Scientist: The target is a putative GAF sensor protein from Pseudomonas: MNPALFDSFINLLPRLEQQLSQGVGHRYMTVLVYDDLAEAERVFSSNPAVYPATGRKSFKQAPIMARVRDTGRPYVAMDRPALIRDFPDHETIFAMDCGSLVNLPIRIAGEIVGQINLLHEQHFYTEHKVESALRIVSMTVAEWVSINPTSHSAAK

The starting minibinder is: MIDLLKKLTEERKKELEKVGLKITGLYLFYKDGKEIIYAEYKPKNSDDKYGINYLLFKDGKVYSNESKEFFKEIKKKAKVLLKVVEEIKKE

Co-folded model of the target and the binder:
Amino acid sequence: MNPALFDSFINLLPRLEQQLSQGVGHRYMTVLVYDDLAEAERVFSSNPAVYPATGRKSFKQAPIMARVRDTGRPYVAMDRPALIRDFPDHETIFAMDCGSLVNLPIRIAGEIVGQINLLHEQHFYTEHKVESALRIVSMTVAEWVSINPTSHSAAK
Amino acid sequence: MIDLLKKLTEERKKELEKVGLKITGLYLFYKDGKEIIYAEYKPKNSDDKYGINYLLFKDGKVYSNESKEFFKEIKKKAKVLLKVVEEIKKE
Repeated sequence: MNPALFDSFINLLPRLEQQLSQGVGHRYMTVLVYDDLAEAERVFSSNPAVYPATGRKSFKQAPIMARVRDTGRPYVAMDRPALIRDFPDHETIFAMDCGSLVNLPIRIAGEIVGQINLLHEQHFYTEHKVESALRIVSMTVAEWVSINPTSHSAAK
Repeated sequence: MIDLLKKLTEERKKELEKVGLKITGLYLFYKDGKEIIYAEYKPKNSDDKYGINYLLFKDGKVYSNESKEFFKEIKKKAKVLLKVVEEIKKE
């Protein structure tokens, strides 16, 4: 993502957090932007005192993040057993009083450029909530794309 | 924001599906004095549960989250969708 587009995207994230909070809910939200095949950068946290708004995460040590990037499909863990199975850092999640998690892909012009991570209590992220979250992300990103003249082709 | 999904008759749904538009959401709204039409539809080759494609119409332009390599197909979808929405608006 070019630098000007990246800055505009970062400025979208507080609005996106507000819409997801109002429409679905989360105790914590973070956003990762994929910068190459090796790592992702955290660029947003809804509570930086608890979960830093910066940092980097390796795809080698995060196979679920790699799957979201490669498939463009969300990941959902509805309970603690699922988090223990799939997330090596699940104890950090439990220490934040969370037990369910969703990773929502961000897709722009056919490319998965990052993901939104929502965390909440066990069993919170049901199928219906995941669908609602995906719709909120899709519409918010679509509106953002429509005001960014360097992003997309248009048809008449 | 006006939800147009319930105004899609079975005939309109079939017309849209011929061009790959399995519509799961359809909205009409105004922002900054401009009419926006927003459609959500299922991706052709995904399980139907979590995939979302979109078309957004603003200022005579269409925006999509599909790859630019499908530009011709995106234009075809846009033309059919706009025709259906304009018919609904005349009711």

All structures and binding outcomes here are computed predictions, not measurements.

The first change is K31R. Binder Lys31 forms a salt bridge with target Glu143 and lies near the target's positive Arg15. What is the predicted verdict: tighter, looser, or the same binding?

Colleague: Tighter, so this becomes the best design so far. Arg31 keeps both the bridge and the like-charged neighbour, while binder Tyr63 gains contact with target Ser153. Arginine's broader charged group may meet the glutamate more easily.

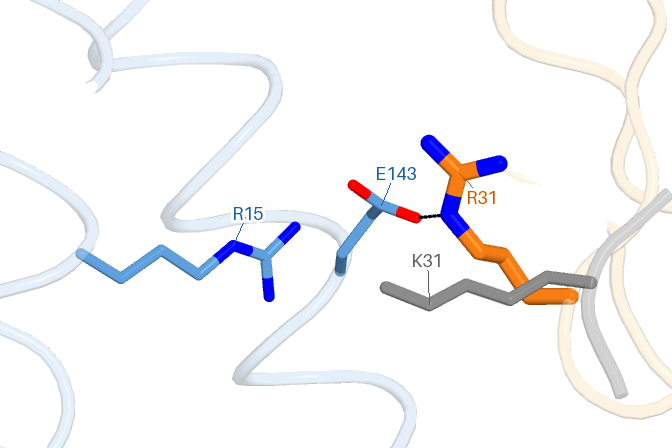
K31R with target Arg15 and Glu143, showing the old side chain in gray, the new in orange and target residues in blue. Here and below, any dashes link polar atoms that lie close in one sampled model; the text counts only contacts that most of the models share.

Scientist: Binder Asn65, in a loop, rests against target Arg107 and shares a backbone hydrogen bond with Gly110. Is N65K likely to strengthen binding?

Colleague: No, it is predicted to weaken it greatly. Lys65 keeps those contacts but puts a positive charge beside target Arg107. A compact, neutral, polar side chain probably suits this spot better.

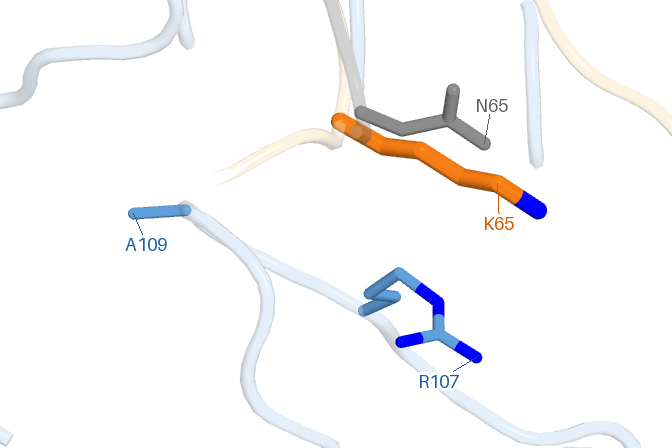
N65K beside target Arg107 and Ala109.

Scientist: Next is Y38W/Y50A/E66M. Binder Tyr38 touches target Met139 and Ala142, hydrogen-bonding to the Met139 backbone. Binder Tyr50 covers target Pro74, Val130, Glu131 and Leu134, while binder Glu66 grazes target Ala109 and Gly110. Does the modelled mutant hold on as well as before?

Colleague: No, it holds less well. Trp38 touches target Ser138, Met139 and Ala142 without the hydrogen bond, Ala50 gives up the tyrosine's packing, and Met66 stays peripheral. Losing the ring at 50 plausibly hurts, but the effects cannot be separated.

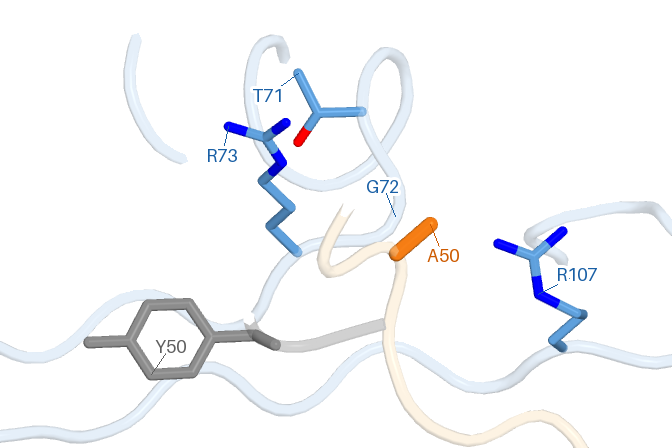
Y50A near target Thr71, Gly72, Arg73 and Arg107, with the old binder laid onto the new pose.

Scientist: In K49R/L56T/Y63T, binder Lys49 starts out salt-bridged to target Glu127, binder Leu56 against target Ala142 and Glu143, and binder Tyr63 against target Ser146 and Ser153. Is predicted binding tighter, looser, or the same?

Colleague: Much looser, with no reliable placement on the target. The threonines shorten side chains on adjacent binder strands, which may remove important packing, though Arg49 could contribute too.

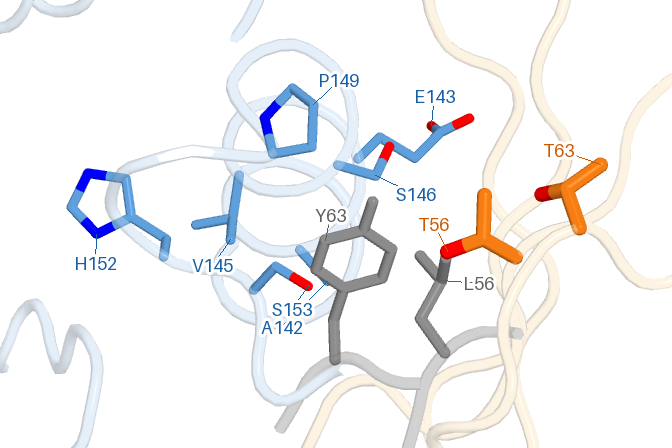
Y63T and L56T laid onto the earlier design's pose, near target Ala142, Glu143, Ser146 and Ser153.

Scientist: Take L56D alone, replacing that leucine against target Ala142 and Glu143. Is it likely to strengthen binding?

Colleague: No, predicted binding is far weaker, and again the bound arrangement is uncertain. Aspartate probably fits poorly because it removes hydrophobic surface and brings a negative charge toward target Glu143.

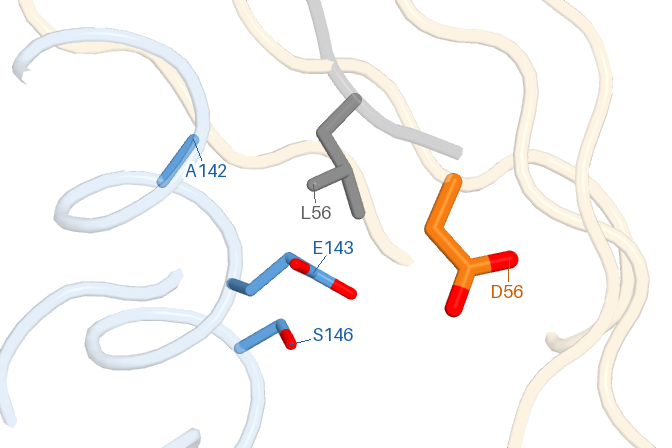
L56D laid onto the earlier design's pose, with target Ala142, Glu143 and Ser146.

Scientist: Binder Ile36, on the second strand, only brushes target Glu143. Is the I36V mutant expected to hold on as well?

Colleague: Yes, about as well, so the change is not kept. Val36 has no steady target contact, suggesting that this position contributes little packing. A new hydrogen bond from binder Lys75 to the backbone of target Lys156 brings no clear benefit.

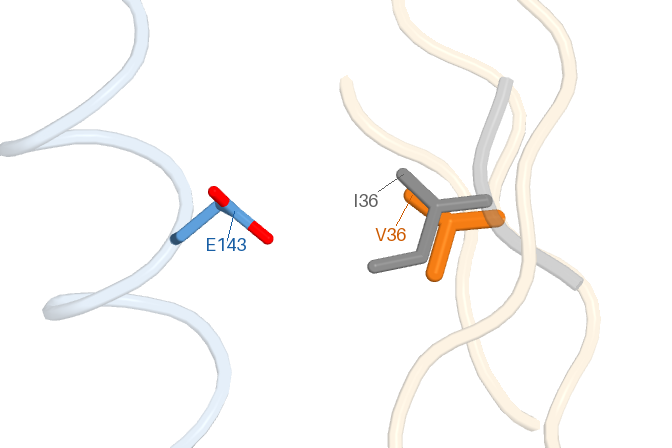
I36V near target Glu143.

Scientist: D47W/D48S/Y50N alters a binder loop. Asp47 skims target Arg73, Asp48 rests against it, and Tyr50 covers the target patch around Pro74 and Leu134. What is the computed verdict?

Colleague: Looser. Neither Trp47 nor Asn50 keeps a steady contact, and Ser48 only grazes target Arg107, although binder Asn53 gains a hydrogen bond to that arginine. Lost aromatic packing is again a plausible cause, mixed here with the loss at target Arg73.

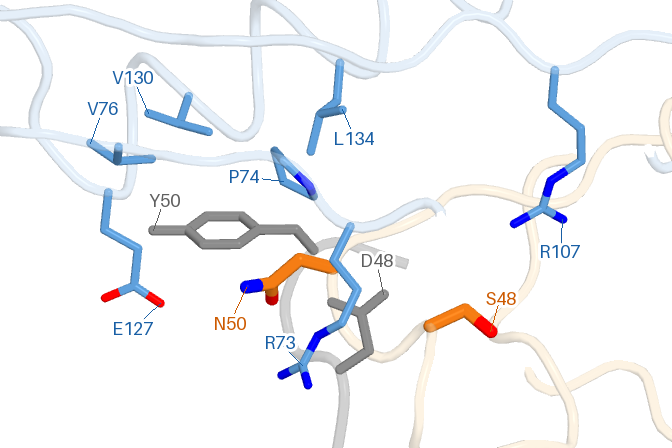
Y50N and D48S with target residues including Arg73, Pro74, Arg107 and Leu134.

Scientist: Binder Tyr54, on the third strand, sits against target Ala142. Is Y54L likely to improve binding?

Colleague: No, the prediction is a large loss. Leu54 still touches Ala142 and adds target Ser138, but binder Tyr38 loses its hydrogen bond to target Met139 and its contact with Ala142. The ring at 54 may therefore help position its neighbour, a job leucine seems unable to do.

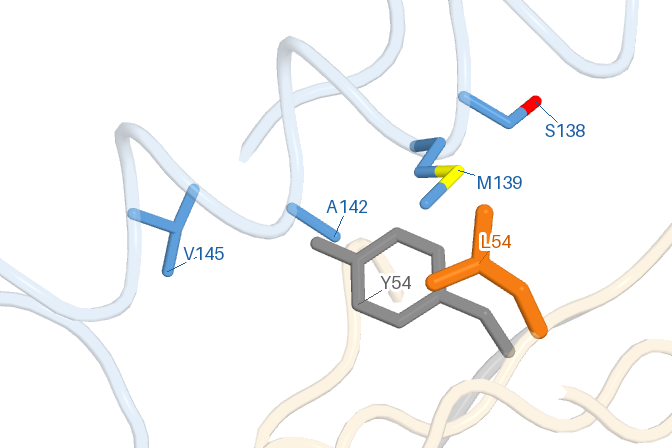
Y54L among target Ser138, Met139, Ala142 and Val145.

Scientist: Binder Thr24, on the first strand, hardly reaches target Arg135. Does T24E hold on as well in the prediction?

Colleague: Yes, just about as well, and the best design so far still carries only K31R. Glu24 forms a salt bridge with Arg135, but the cost of taking charged groups away from water may cancel the attraction.

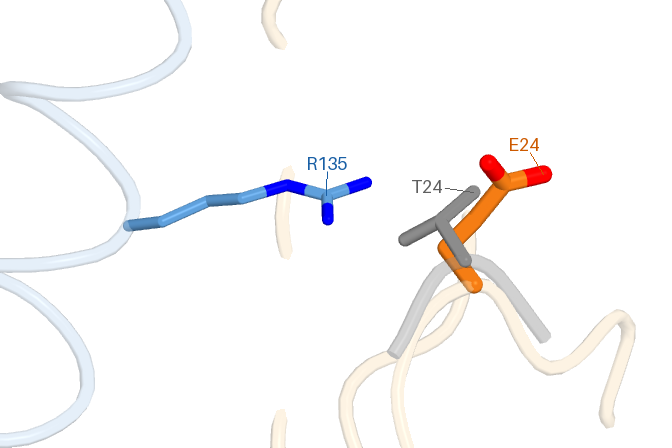
T24E beside target Arg135.

Scientist: Now M1F/F29L/Y38W. Binder Met1 touches target Met139, binder Phe29 touches target Glu143, and binder Tyr38 meets target Met139 and Ala142. Is modelled binding tighter, looser, or the same?

Colleague: Much looser. Phe1 still meets Met139, but Leu29 has no steady contact, and Trp38 adds target Ser138 while losing the hydrogen bond. Binder Tyr27 and Tyr50 also lose target Met139 and Leu134, respectively. Together the changes seem to disturb how the aromatic side chains fit along the target helix.

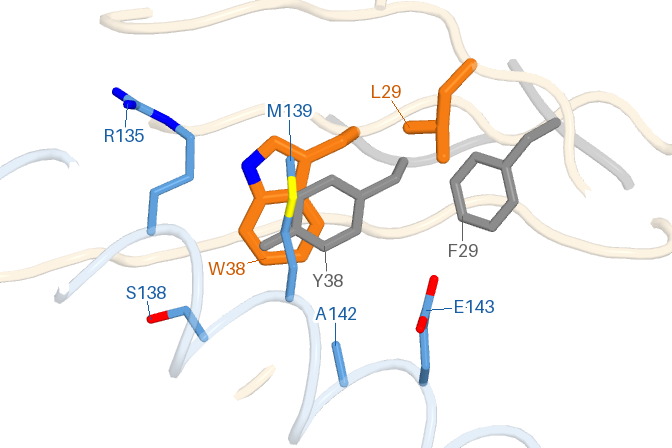
Y38W and F29L with target Arg135, Ser138, Met139, Ala142 and Glu143.

Scientist: Back to binder Asn65, against target Arg107 and backbone-bonded to Gly110. Is N65L likely to strengthen binding?

Colleague: No, it is expected to weaken it sharply, and no dependable binding position emerges. Leucine is uncharged, so repulsion cannot explain both this and N65K. Asparagine's small polar amide may support the loop's shape or its fit against the arginine.

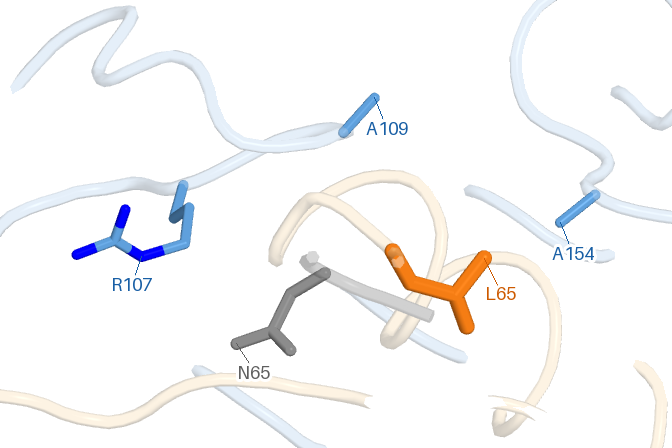
N65L laid onto the earlier design's pose, near target Arg107, Ala109 and Ala154.

Scientist: Binder Tyr63, on the fourth strand, lies against target Ser146 and Ser153. Does the Y63K mutant keep its predicted hold?

Colleague: No, it holds less well. Lys63 touches target Val145 instead. A slender, flexible chain probably cannot replace the broad face of the ring.

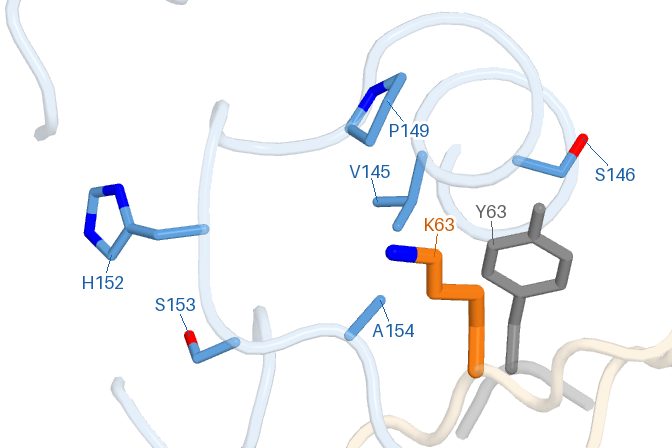
Y63K with target residues including Val145, Ser146 and Ser153.

Scientist: In I36H/E40A/D47E, binder Ile36 and Asp47 start with only glancing contacts, to target Glu143 and Arg73 respectively. Binder Glu40 leans on target Arg135 and forms a salt bridge with it. What verdict do the predictions give?

Colleague: Tighter, so these changes join K31R in the best design so far. His36 still only grazes Glu143, and Ala40 and Glu47 have no steady contacts. Elsewhere, binder Arg31 now packs against target Glu143, and binder Ile52 against target Pro105 and Arg107. The binder may settle into a better fit despite losing the bridge, but no single change can take the credit.

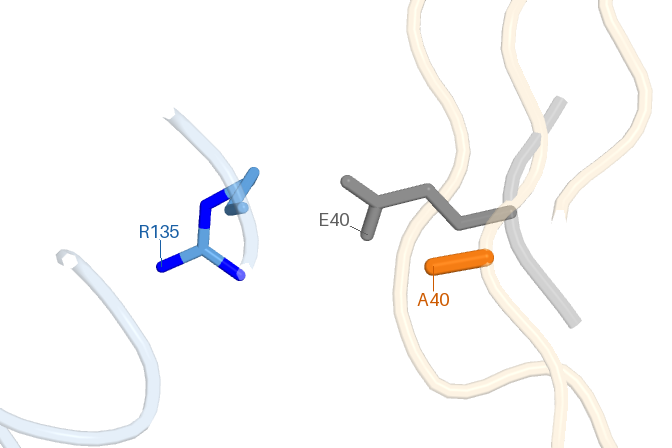
E40A beside target Arg135.

Scientist: That binder loop residue, Ile52, now touches target Pro105 and Arg107. Is I52L likely to tighten binding?

Colleague: No, it is predicted to be neutral, so isoleucine stays. Leu52 keeps those contacts and adds target Gly72 and Leu134, while binder Tyr50 loses Leu134. The packing appears to be redistributed with little net gain.

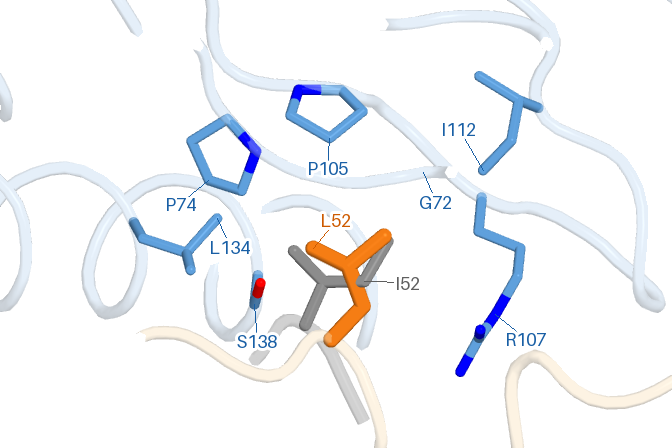
I52L with target residues including Gly72, Pro105, Arg107 and Leu134.

Scientist: Consider Y38L/I52L/F71V. Binder Tyr38 now covers target Ser138, Met139 and Ala142, and binder Ile52 meets target Pro105 and Arg107. Phe71, on a binder helix, skims target Ser153 through Ala155. Is this mutant expected to hold on as well?

Colleague: No, far less well. Leu38 retains only Met139, Leu52 shifts to target Arg73, Pro74 and Leu134, and Val71 makes no steady contact. Binder Val62 also loses its backbone hydrogen bond with target Ala154. Since I52L alone is neutral, the removal of one or both rings is the likelier cause.

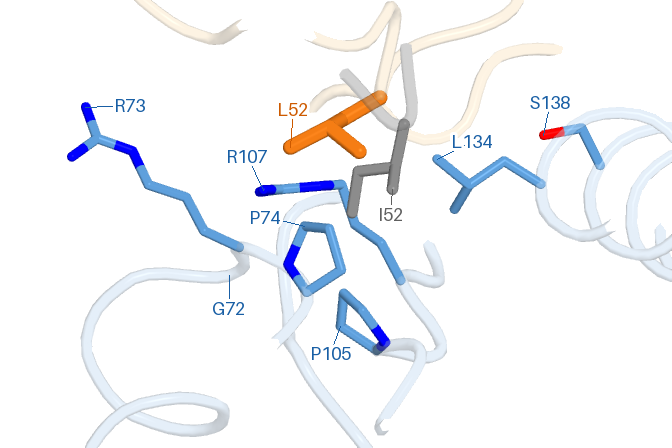
I52L with target residues including Arg73, Pro74, Pro105, Arg107 and Leu134.

Scientist: For Y50A/Y54H/Y63R, binder Tyr50 starts across target Pro74, Glu127, Val130, Glu131 and Leu134. Binder Tyr54 meets target Ala142, and binder Tyr63 meets target Ser146 and Ser153. Is computed binding tighter, looser, or the same?

Colleague: Much looser. Ala50 keeps only Pro74. His54 keeps Ala142 and hydrogen-bonds to target Ser138, while Arg63 touches target Val145 and Ser146 and hydrogen-bonds to Ser151. Binder Val62 again loses its backbone bond. The new polar contacts apparently cannot make up for the tyrosines' packing.

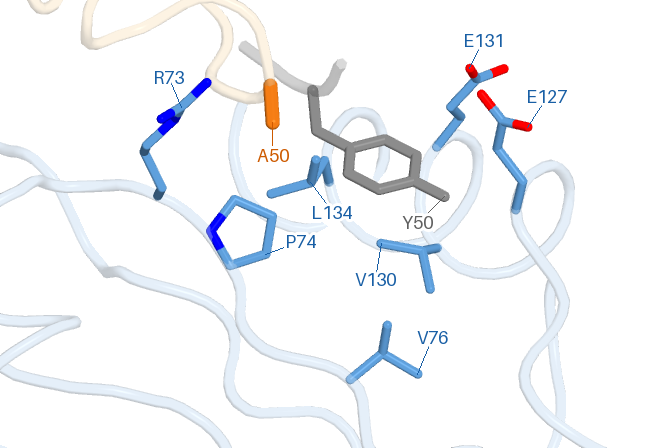
Y50A with target residues including Pro74, Glu127, Val130, Glu131 and Leu134.

Scientist: Y63L puts leucine where the binder's tyrosine meets target Ser146 and Ser153. Is it likely to strengthen binding?

Colleague: No, predicted binding is much weaker, with no trustworthy bound arrangement to inspect. Together with Y63K, this suggests that neither length nor hydrophobicity is enough here. Tyrosine's flat ring and polar tip may suit these serines better.

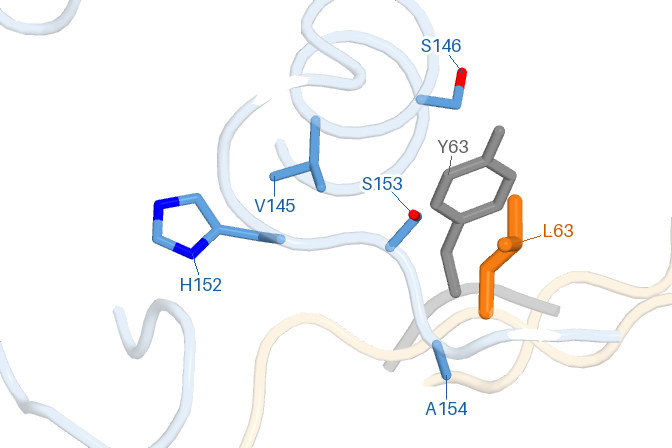
Y63L laid onto the earlier design's pose, near target Val145, Ser146 and Ser153.

Scientist: Which design comes out best overall?

Colleague: The one carrying K31R/I36H/E40A/D47E, which has a confidently modelled interface and is predicted to bind better than the start: MIDLLKKLTEERKKELEKVGLKITGLYLFYRDGKEHIYAAYKPKNSEDKYGINYLLFKDGKVYSNESKEFFKEIKKKAKVLLKVVEEIKKE

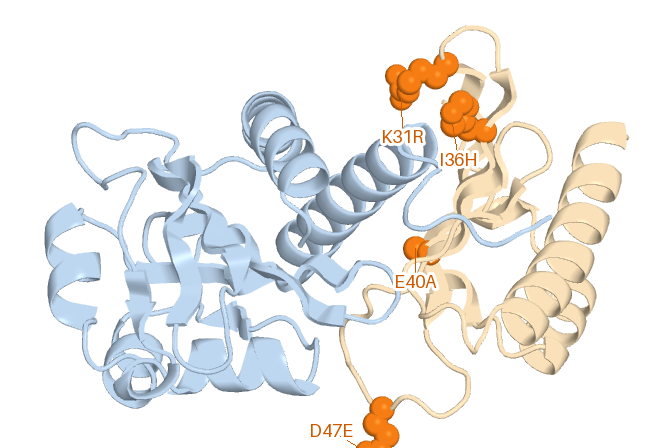
The whole final complex, with the target pale blue, the binder pale orange and side chains that differ from the start as orange spheres.

Scientist: What does this target want from a binder?

Colleague: The predictions favor broad aromatic and hydrophobic coverage of its helical surface. Binder Tyr27, Phe29, Tyr38, Tyr54 and Leu56 gather around target Met139 and Ala142. Binder Tyr50 covers the target patch around Pro74 and Leu134, and binder Tyr63 meets target Ser146 and Ser153. Single changes support keeping Tyr54, Leu56 and Tyr63, whereas the case for Phe29, Tyr38 and Tyr50 rests on combined changes, and Tyr27 is untested.

Among polar residues, the predictions favor binder Arg31 facing target Glu143, and binder Asn65, which in the final design hydrogen-bonds to target Arg107 and Gly110. Binder positions 24 and 36 tolerate the changes tried, and 52 accepts isoleucine or leucine. Salt bridges to target Arg135 appear optional.

The predictions argue against aspartate at binder position 56, lysine or leucine at 65, and trading the interface tyrosines for other side chains, even when the replacements add hydrogen bonds.